Researcher: Which two sequences does this start from?

Modeller: The target is a two-component transcriptional regulator of the LuxR family from Dyadobacter, and the sequence shown may be only one domain of it.

Target: MTELSGADARAIIIVDTYPVSRQGLAALLTAEFPQWSIAQAKTVNELTGSEPGLSSGLFILVINSDFEEEEYNPVTELRNTYPNAHIILYGEELRAEAAIDYLKNGVKGYISKHKDLTELVSCVLTVNAGGTYLSDDHLKSLFRYLIENYKTSRKQDLLTPRQREVAKLLVQGLTTSGIAEHTGLHISTISTFKAAIFAKLGIDNVVKLKQLLADEDNV

The binder is a 65-residue minibinder with two helices.

Starting binder: MRDRDETLFDLIFFYRALTAYVDREAARARSSGGDRPRSRRRVRRLRRWARELGRQIEEALRARR

Computed backbone of the complex, before any changes:
Amino acid sequence: MTELSGADARAIIIVDTYPVSRQGLAALLTAEFPQWSIAQAKTVNELTGSEPGLSSGLFILVINSDFEEEEYNPVTELRNTYPNAHIILYGEELRAEAAIDYLKNGVKGYISKHKDLTELVSCVLTVNAGGTYLSDDHLKSLFRYLIENYKTSRKQDLLTPRQREVAKLLVQGLTTSGIAEHTGLHISTISTFKAAIFAKLGIDNVVKLKQLLADEDNV
Amino acid sequence: MRDRDETLFDLIFFYRALTAYVDREAARARSSGGDRPRSRRRVRRLRRWARELGRQIEEALRARR
């Protein structure tokens, strides 16, 4: 058993498609962690699976504006190739759905590059010790998203299944008589359902209904 | 597509992650040898967010009855 594999499994691997950013980050981390190895890669695919520091290494995946455009999932690739690796997402804010999925799949650091270096160093130390580190900006954005998404999901749960069916047909542009034919309900009943739907959702026209359902249901 | 159960699981996941994070940050603030007002304010803010998230989770659980 080597001392490097147990006590010194402190290899930092910076994955960043932008070479100046990657080299600058590597220089800063080398100065902060002079006893650790600092490696660079443009993509996870450039890494070999045989390098001794990678199996328990600390990967800093730098998020830039095109990080989410690819079909390639570097977090999944790292988890499959290096299951004991620590993963930090560093940089631009991800879409909340993607960030949630990454964090649920074992990412331990999610920080903004707009903070000074001391926060990145704190993140590295925290994650290396087995903890989780989230920058305030990213955490606040995720928190707002989760609360708002939960509130919107609750609004739609106020509708009965039949009311939800009528609401969807209203948004599709069916006439009251078309909805009655589709649902088997009397036309007067459709008008009553429309009023109840609007009251439950706190809206007063179909345009607002369309906006509310499109924001939730268009994916 | 998002449903109510997935949203609730996300809330619970982040509540657990946030509370564990706050406890660690509070412990680090105490053990760093210096008392930093910025660190204490950050920990208090994070605790407030954790309490709000916990409240949303309790409300969601009551609504399921």

Researcher: What does the target's site look like?

Modeller: It is mostly helical. I100, L103, L139, L142, F143, L146 and I147 offer a greasy surface, with Y145 and Y150 adding aromatic rings. Around them lie charges of both signs: K104, K140 and R154 are positive, D136 and D157 negative. The loop residues T132 and L134 sit at one edge. Structures and outcomes alike come from a computer model that scores predicted interfaces; nothing here is a laboratory measurement. The starting binder has no pose the model trusts, so its contacts are unknown.

Researcher: Trial 1 makes R4K/F14V, both in helix 1. One keeps a positive charge, the other trades an aromatic ring for a smaller greasy side chain. How does the pair do?

Modeller: It scores below the starting design, which remains the running best. Neither version has a reliable pose, so no contacts explain the drop, and the pair can't be split into separate effects.

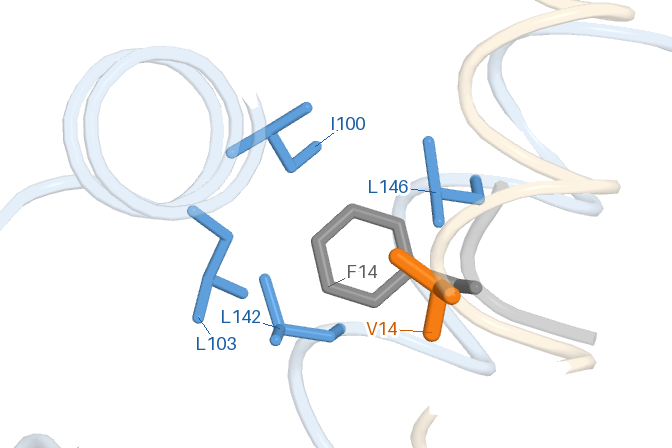
Close-up of F14V near target residues I100, L103, L142 and L146, with the old side chain gray, the new one orange and the target blue. Only one of the repeated predictions is pictured each time, with dashes for its possible hydrogen bonds; only those that persist from model to model count as bonds in the text.

Researcher: Trial 2 returns to the starting design and makes F14K/L18M, again in helix 1. Position 14 now gains a positive charge, while 18 stays greasy. What is the result?

Modeller: The double mutant underperforms in silico, and neither mutation is kept. Lysine is a drastic swap for phenylalanine, long and charged instead of aromatic, but without a dependable pose on either side the cause stays open.

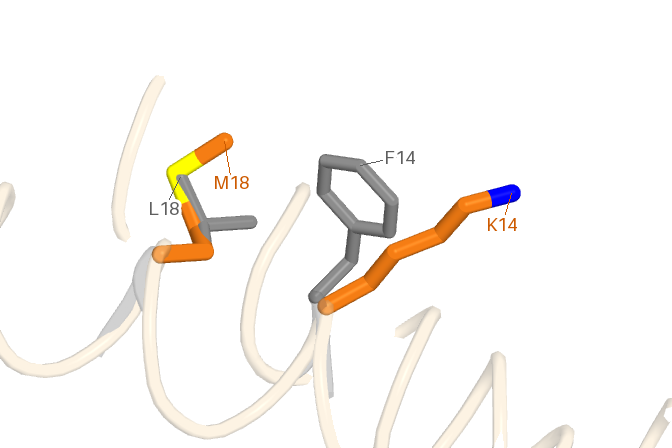
Close-up of F14K/L18M, with the old binder laid onto the new pose and no target residue close enough to be drawn.

Researcher: Trial 3 is a single mutation, F13D, next door in helix 1. Does an acid do better than a ring there?

Modeller: No, F13D is inferior by the score, and F13 stays. As the only mutation, it accounts for the loss by itself. Aspartate is small and charged where phenylalanine is large and greasy, though no trusted contacts show which difference matters.

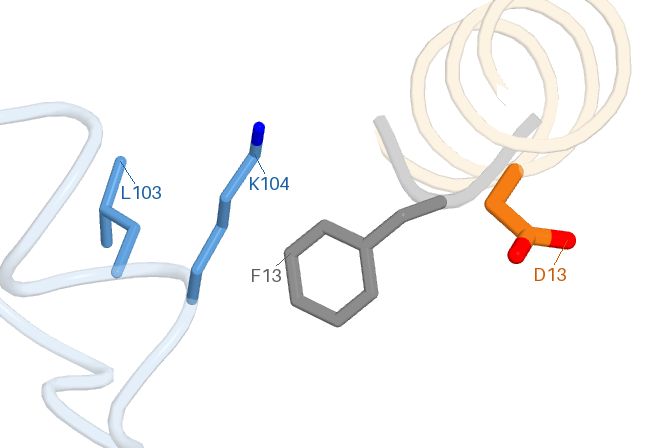
Close-up of F13D near target residues L103 and K104.

Researcher: Trial 4 joins D10L in helix 1 with E59S in helix 2. Both remove a negative charge. Where does that land?

Modeller: Behind the running best in the prediction, so D10 and E59 both stay. Losing two acids may cost favorable pairing with the target's basic residues, but that is a guess: the model places neither version with confidence.

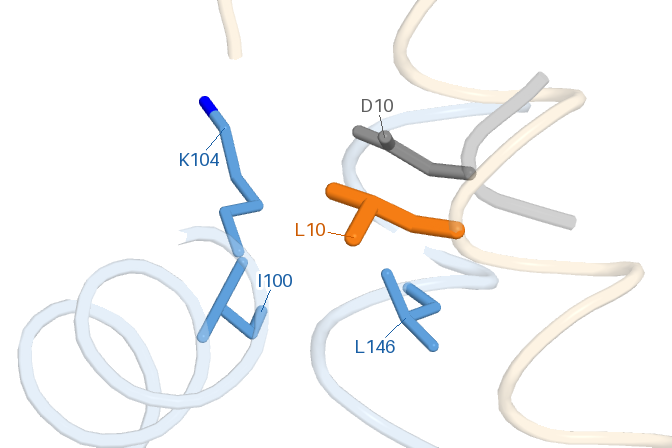
Close-up of D10L near target residues I100, K104 and L146.

Researcher: Trial 5 tests L11Y alone, in helix 1. Tyrosine is bulkier than leucine and brings a hydroxyl. Is that an improvement?

Modeller: It scores below the starting design, and L11 is retained. The extra size or polarity may be unwelcome, but the model gives no firm contacts to decide between them.

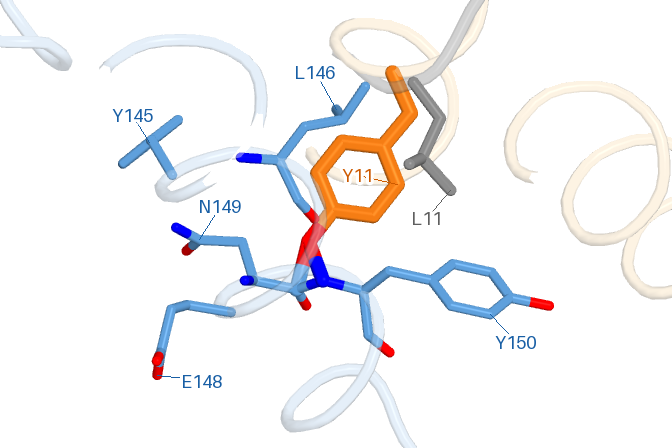
Close-up of L11Y near target residues Y145, L146, E148, N149 and Y150, with the old binder laid onto the new pose.

Researcher: Trial 6 combines F13L and Y21K, both in helix 1. Two aromatic rings disappear, one for a greasy chain and one for a charged one. How does it compare?

Modeller: It comes out behind in the prediction, and the starting design stands. Position 13 has now lost with both aspartate and leucine, although here Y21K could carry some or all of the blame. The interface is still unresolved, so contacts can't settle it.

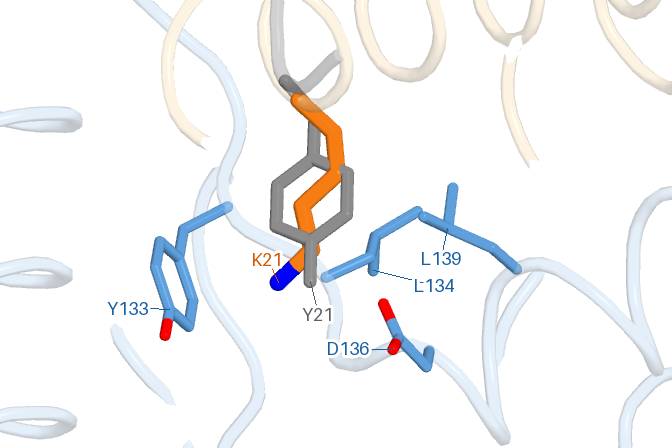
Close-up of Y21K near target residues Y133, L134, D136 and L139, with the old binder laid onto the new pose.

Researcher: Trial 7 makes E25T near the end of helix 1 and R42F in helix 2. The first removes a negative charge, the second swaps a positive charge for a ring. What happens?

Modeller: This pair, too, is inferior by the score, and neither mutation is carried forward. Which one does the harm is unknown, and there is no trustworthy pose to consult.

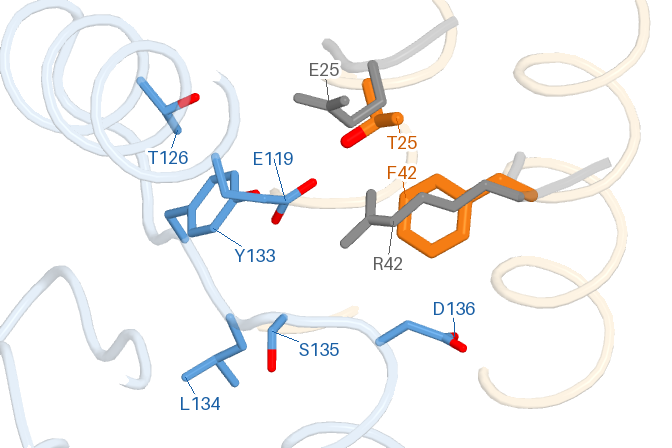
Close-up of R42F/E25T near target residues E119, T126, Y133, L134, S135 and D136.

Researcher: Trial 8 changes only A60L, late in helix 2. Alanine is tiny, while leucine reaches further and is greasier. Does the reach matter?

Modeller: A60L outperforms the starting design in silico and becomes the running best. It also has a pose the model trusts, in which L60 lies against the target's Y150 and K151. Leucine probably helps by offering more greasy surface than alanine.

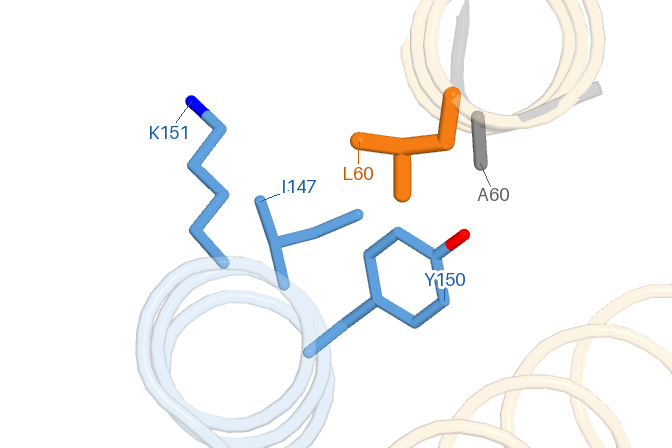
Close-up of A60L near target residues I147, Y150 and K151, with the old binder laid onto the new pose.

Researcher: Trial 9 keeps A60L and adds F14A/L18I in helix 1. One mutation strips away a ring; the other only reshapes a greasy chain. What follows?

Modeller: The variant scores far below the running best, and its confident pose is gone. In the running best, F14 nestles among I100, L103, L142 and F143, while L18 also meets F143. Losing the ring's greasy bulk is a likely cause, but L18I came with it, so the blame can't be assigned.

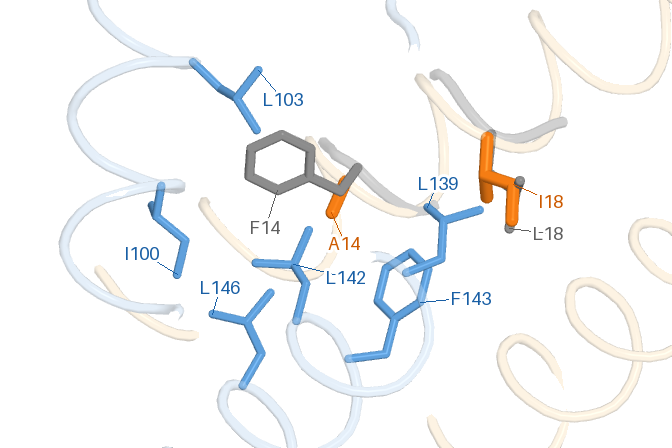
Close-up of F14A/L18I near target residues I100, L103, L139, L142, F143 and L146, with the variant laid onto the earlier design's pose.

Researcher: Trial 10 makes R4N alone, near the start of helix 1, in the A60L design. The side chain becomes shorter and loses its charge. Is that tolerated?

Modeller: R4N is inferior by a wide margin in the score, and R4 stays. The arginine hydrogen-bonds to the backbone of the target's Y150 and rests against that residue; with asparagine, no reliable pose remains. The shorter chain may simply not reach.

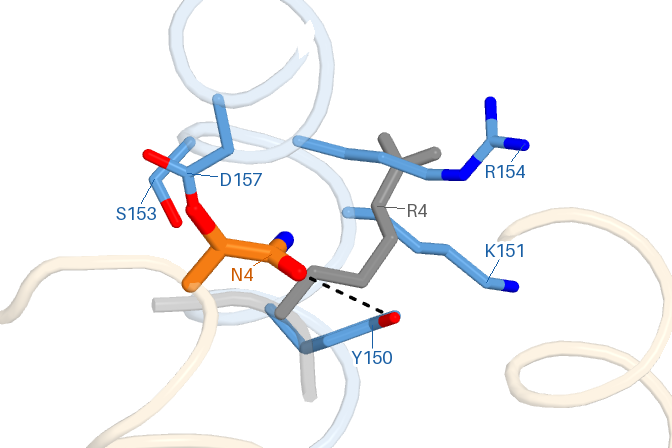
Close-up of R4N near target residues Y150, K151, S153, R154 and D157.

Researcher: Trial 11 pairs L11I in helix 1 with L60R in helix 2. The first is a subtle change of shape, the second puts a positive charge where the leucine was. How do they fare together?

Modeller: They fall far behind the running best in the prediction, so L11 and L60 both remain. Before the change, L11 touches F143, L146 and I147, and L60 touches Y150 and K151; afterward no interface is predicted with confidence. Arginine beside the positive K151 is a plausible problem, but the pair doesn't isolate it.

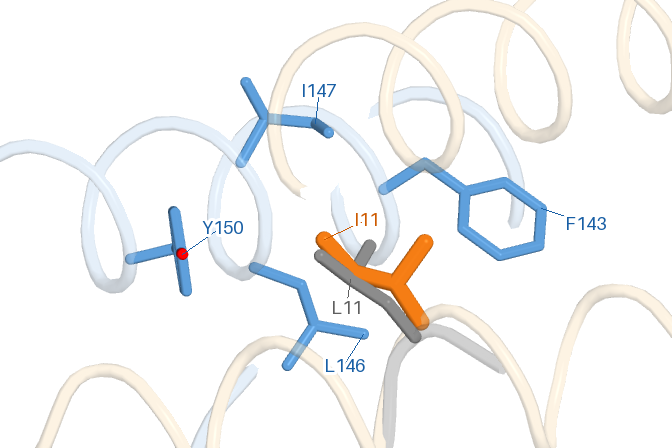
Close-up of L11I near target residues F143, L146, I147 and Y150, with the variant laid onto the earlier design's pose.

Researcher: Trial 12 is Q56R alone, in helix 2. It adds length and a positive charge. Can the site take it?

Modeller: Not by this model: Q56R underperforms heavily in silico, and Q56 is kept. Glutamine only grazes I147, so little contact is at stake, yet the trusted pose vanishes. The added bulk and charge probably suit that greasy neighbor poorly.

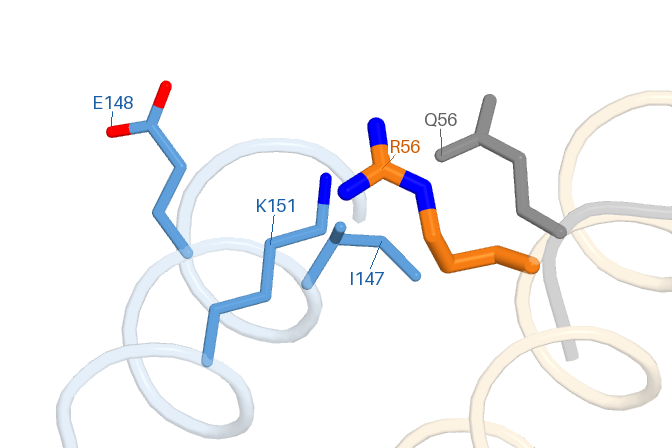
Close-up of Q56R near target residues I147, E148 and K151, with the variant laid onto the earlier design's pose.

Researcher: Trial 13 comes back to position 14 with F14T and nothing else. Threonine is small and partly polar. What does the single change show?

Modeller: F14T scores far below the running best, which is unchanged. This time the loss belongs to position 14 alone. F14's contacts with I100, L103, L142 and F143 give way to an unresolved pose, presumably because threonine is too small and polar to replace the ring.

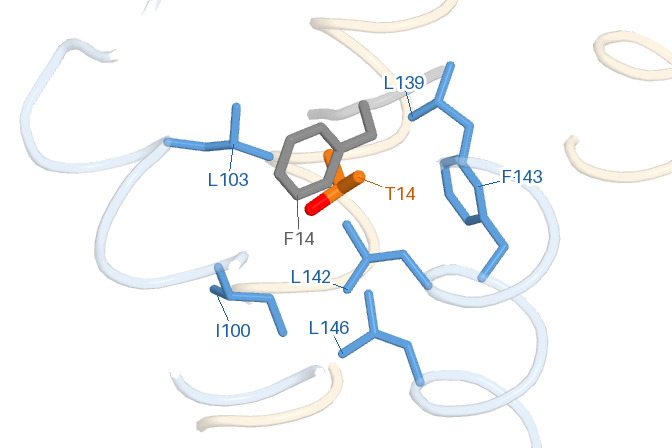
Close-up of F14T near target residues I100, L103, L139, L142, F143 and L146.

Researcher: Trial 14 makes E59D/L60M in helix 2. The acid gets shorter, and leucine becomes the more flexible methionine. Where does this pair come out?

Modeller: Far ahead in the prediction, and both mutations join the running best. M60 keeps Y150 and exchanges K151 for I147, while position 59 has no steady target contact before or after. Elsewhere R24 gains a hydrogen bond to the backbone of T132, but L11 loses I147, Y21 loses T126 and R45 loses its salt bridge with D136. That mixed tally doesn't explain so large a gain, and the credit can't be divided.

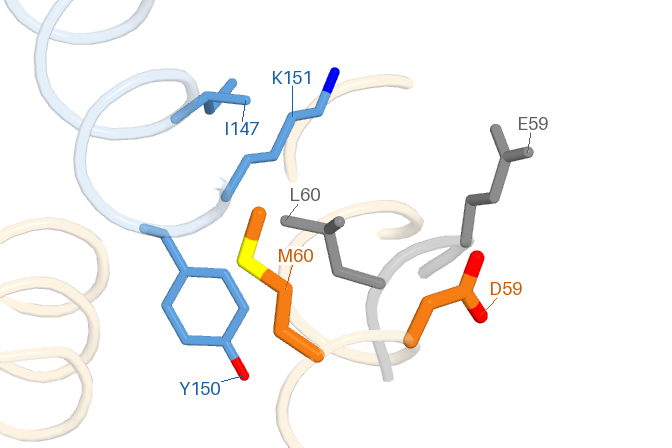
Close-up of L60M/E59D near target residues I147, Y150 and K151.

Researcher: Trial 15 adds A17L in helix 1 and Q56A in helix 2 to that design. One greasy side chain grows, and one polar side chain shrinks. What changes?

Modeller: The new design is superior by the score and becomes the running best with both mutations. L17 makes light contact with L103, T132 and L134, and A56 now sits against Y150. The binder also shifts: R4 trades its Y150 contacts for a salt bridge with D157, L11 meets Y150, F14 reaches L139, and R2 leaves I100. More greasy contact may help, but the shift blurs each mutation's share.

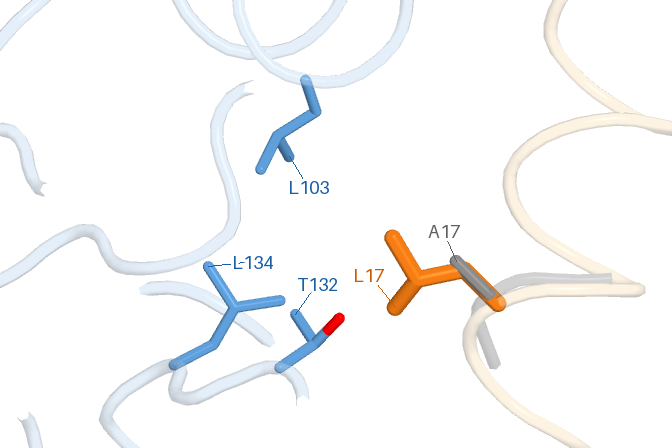
Close-up of A17L near target residues L103, T132 and L134, with the old binder laid onto the new pose.

Researcher: Trial 16 puts L11P in helix 1 and L46E in helix 2. One introduces proline within a helix, the other a negative charge in place of a greasy chain. Does the design hold up?

Modeller: It doesn't; the variant comes out far behind in the prediction, and neither mutation is kept. L11 had been touching L146 and Y150, and L46 had been grazing L139, but the variant has no dependable pose. Proline tends to disrupt helices, a likely contributor, though L46E may share the blame.

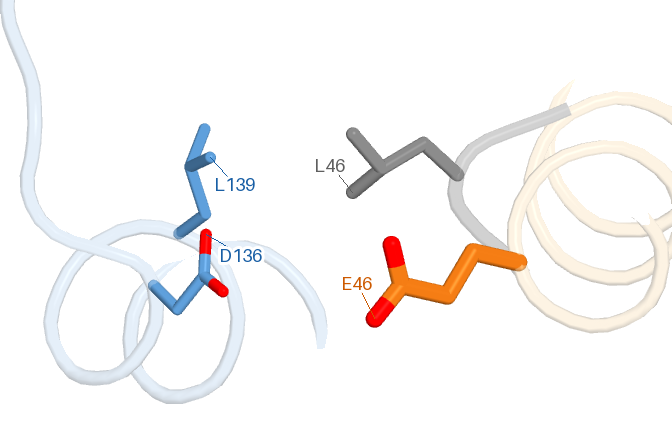
Close-up of L46E near target residues D136 and L139, with the variant laid onto the earlier design's pose.

Researcher: Which design finishes as the overall best?

Modeller: The one from trial 15, carrying A17L, Q56A, E59D and A60M relative to the start. It scores far above the starting design, with a confident predicted interface.

Final binder: MRDRDETLFDLIFFYRLLTAYVDREAARARSSGGDRPRSRRRVRRLRRWARELGRAIEDMLRARR

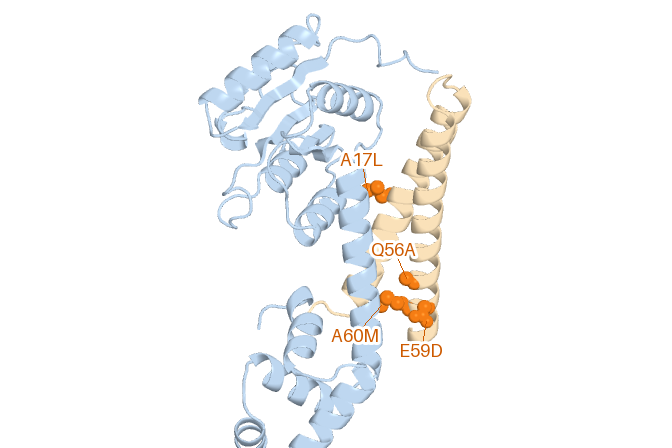
The whole final complex, with the target pale blue, the binder pale orange and the side chains that differ from the start shown as orange spheres.

Researcher: So what does this target want from a binder?

Modeller: The predictions favor a greasy core in helix 1. F14 sits against L139, L142, F143 and L146, and valine, lysine, alanine and threonine all lose there, threonine on its own. F13, against L103 and K104, also looks best left aromatic. L11 favors leucine: tyrosine alone loses, as do isoleucine and proline in pairs.

Researcher: And in helix 2?

Modeller: Position 60 favors a greasy side chain against Y150. Leucine alone beats alanine, and methionine arrives with a further gain shared with E59D. Position 56 seems to prefer something small; arginine alone is costly there. W49 and L53 add greasy contacts, but no trial tests them.

Researcher: Where do charges belong?

Modeller: At the rim, matched to their opposites. In the final pose R4 pairs with D157, D10 with K104, D59 with R154, and R42 and R45 with D136. Only R4 has support from a single mutation, R4N; the evidence for D10, D59 and R42 comes from pairs. What the predictions advise against is shrinking or charging the greasy core, putting arginine at 56 and, more tentatively, arginine at 60 or proline within helix 1.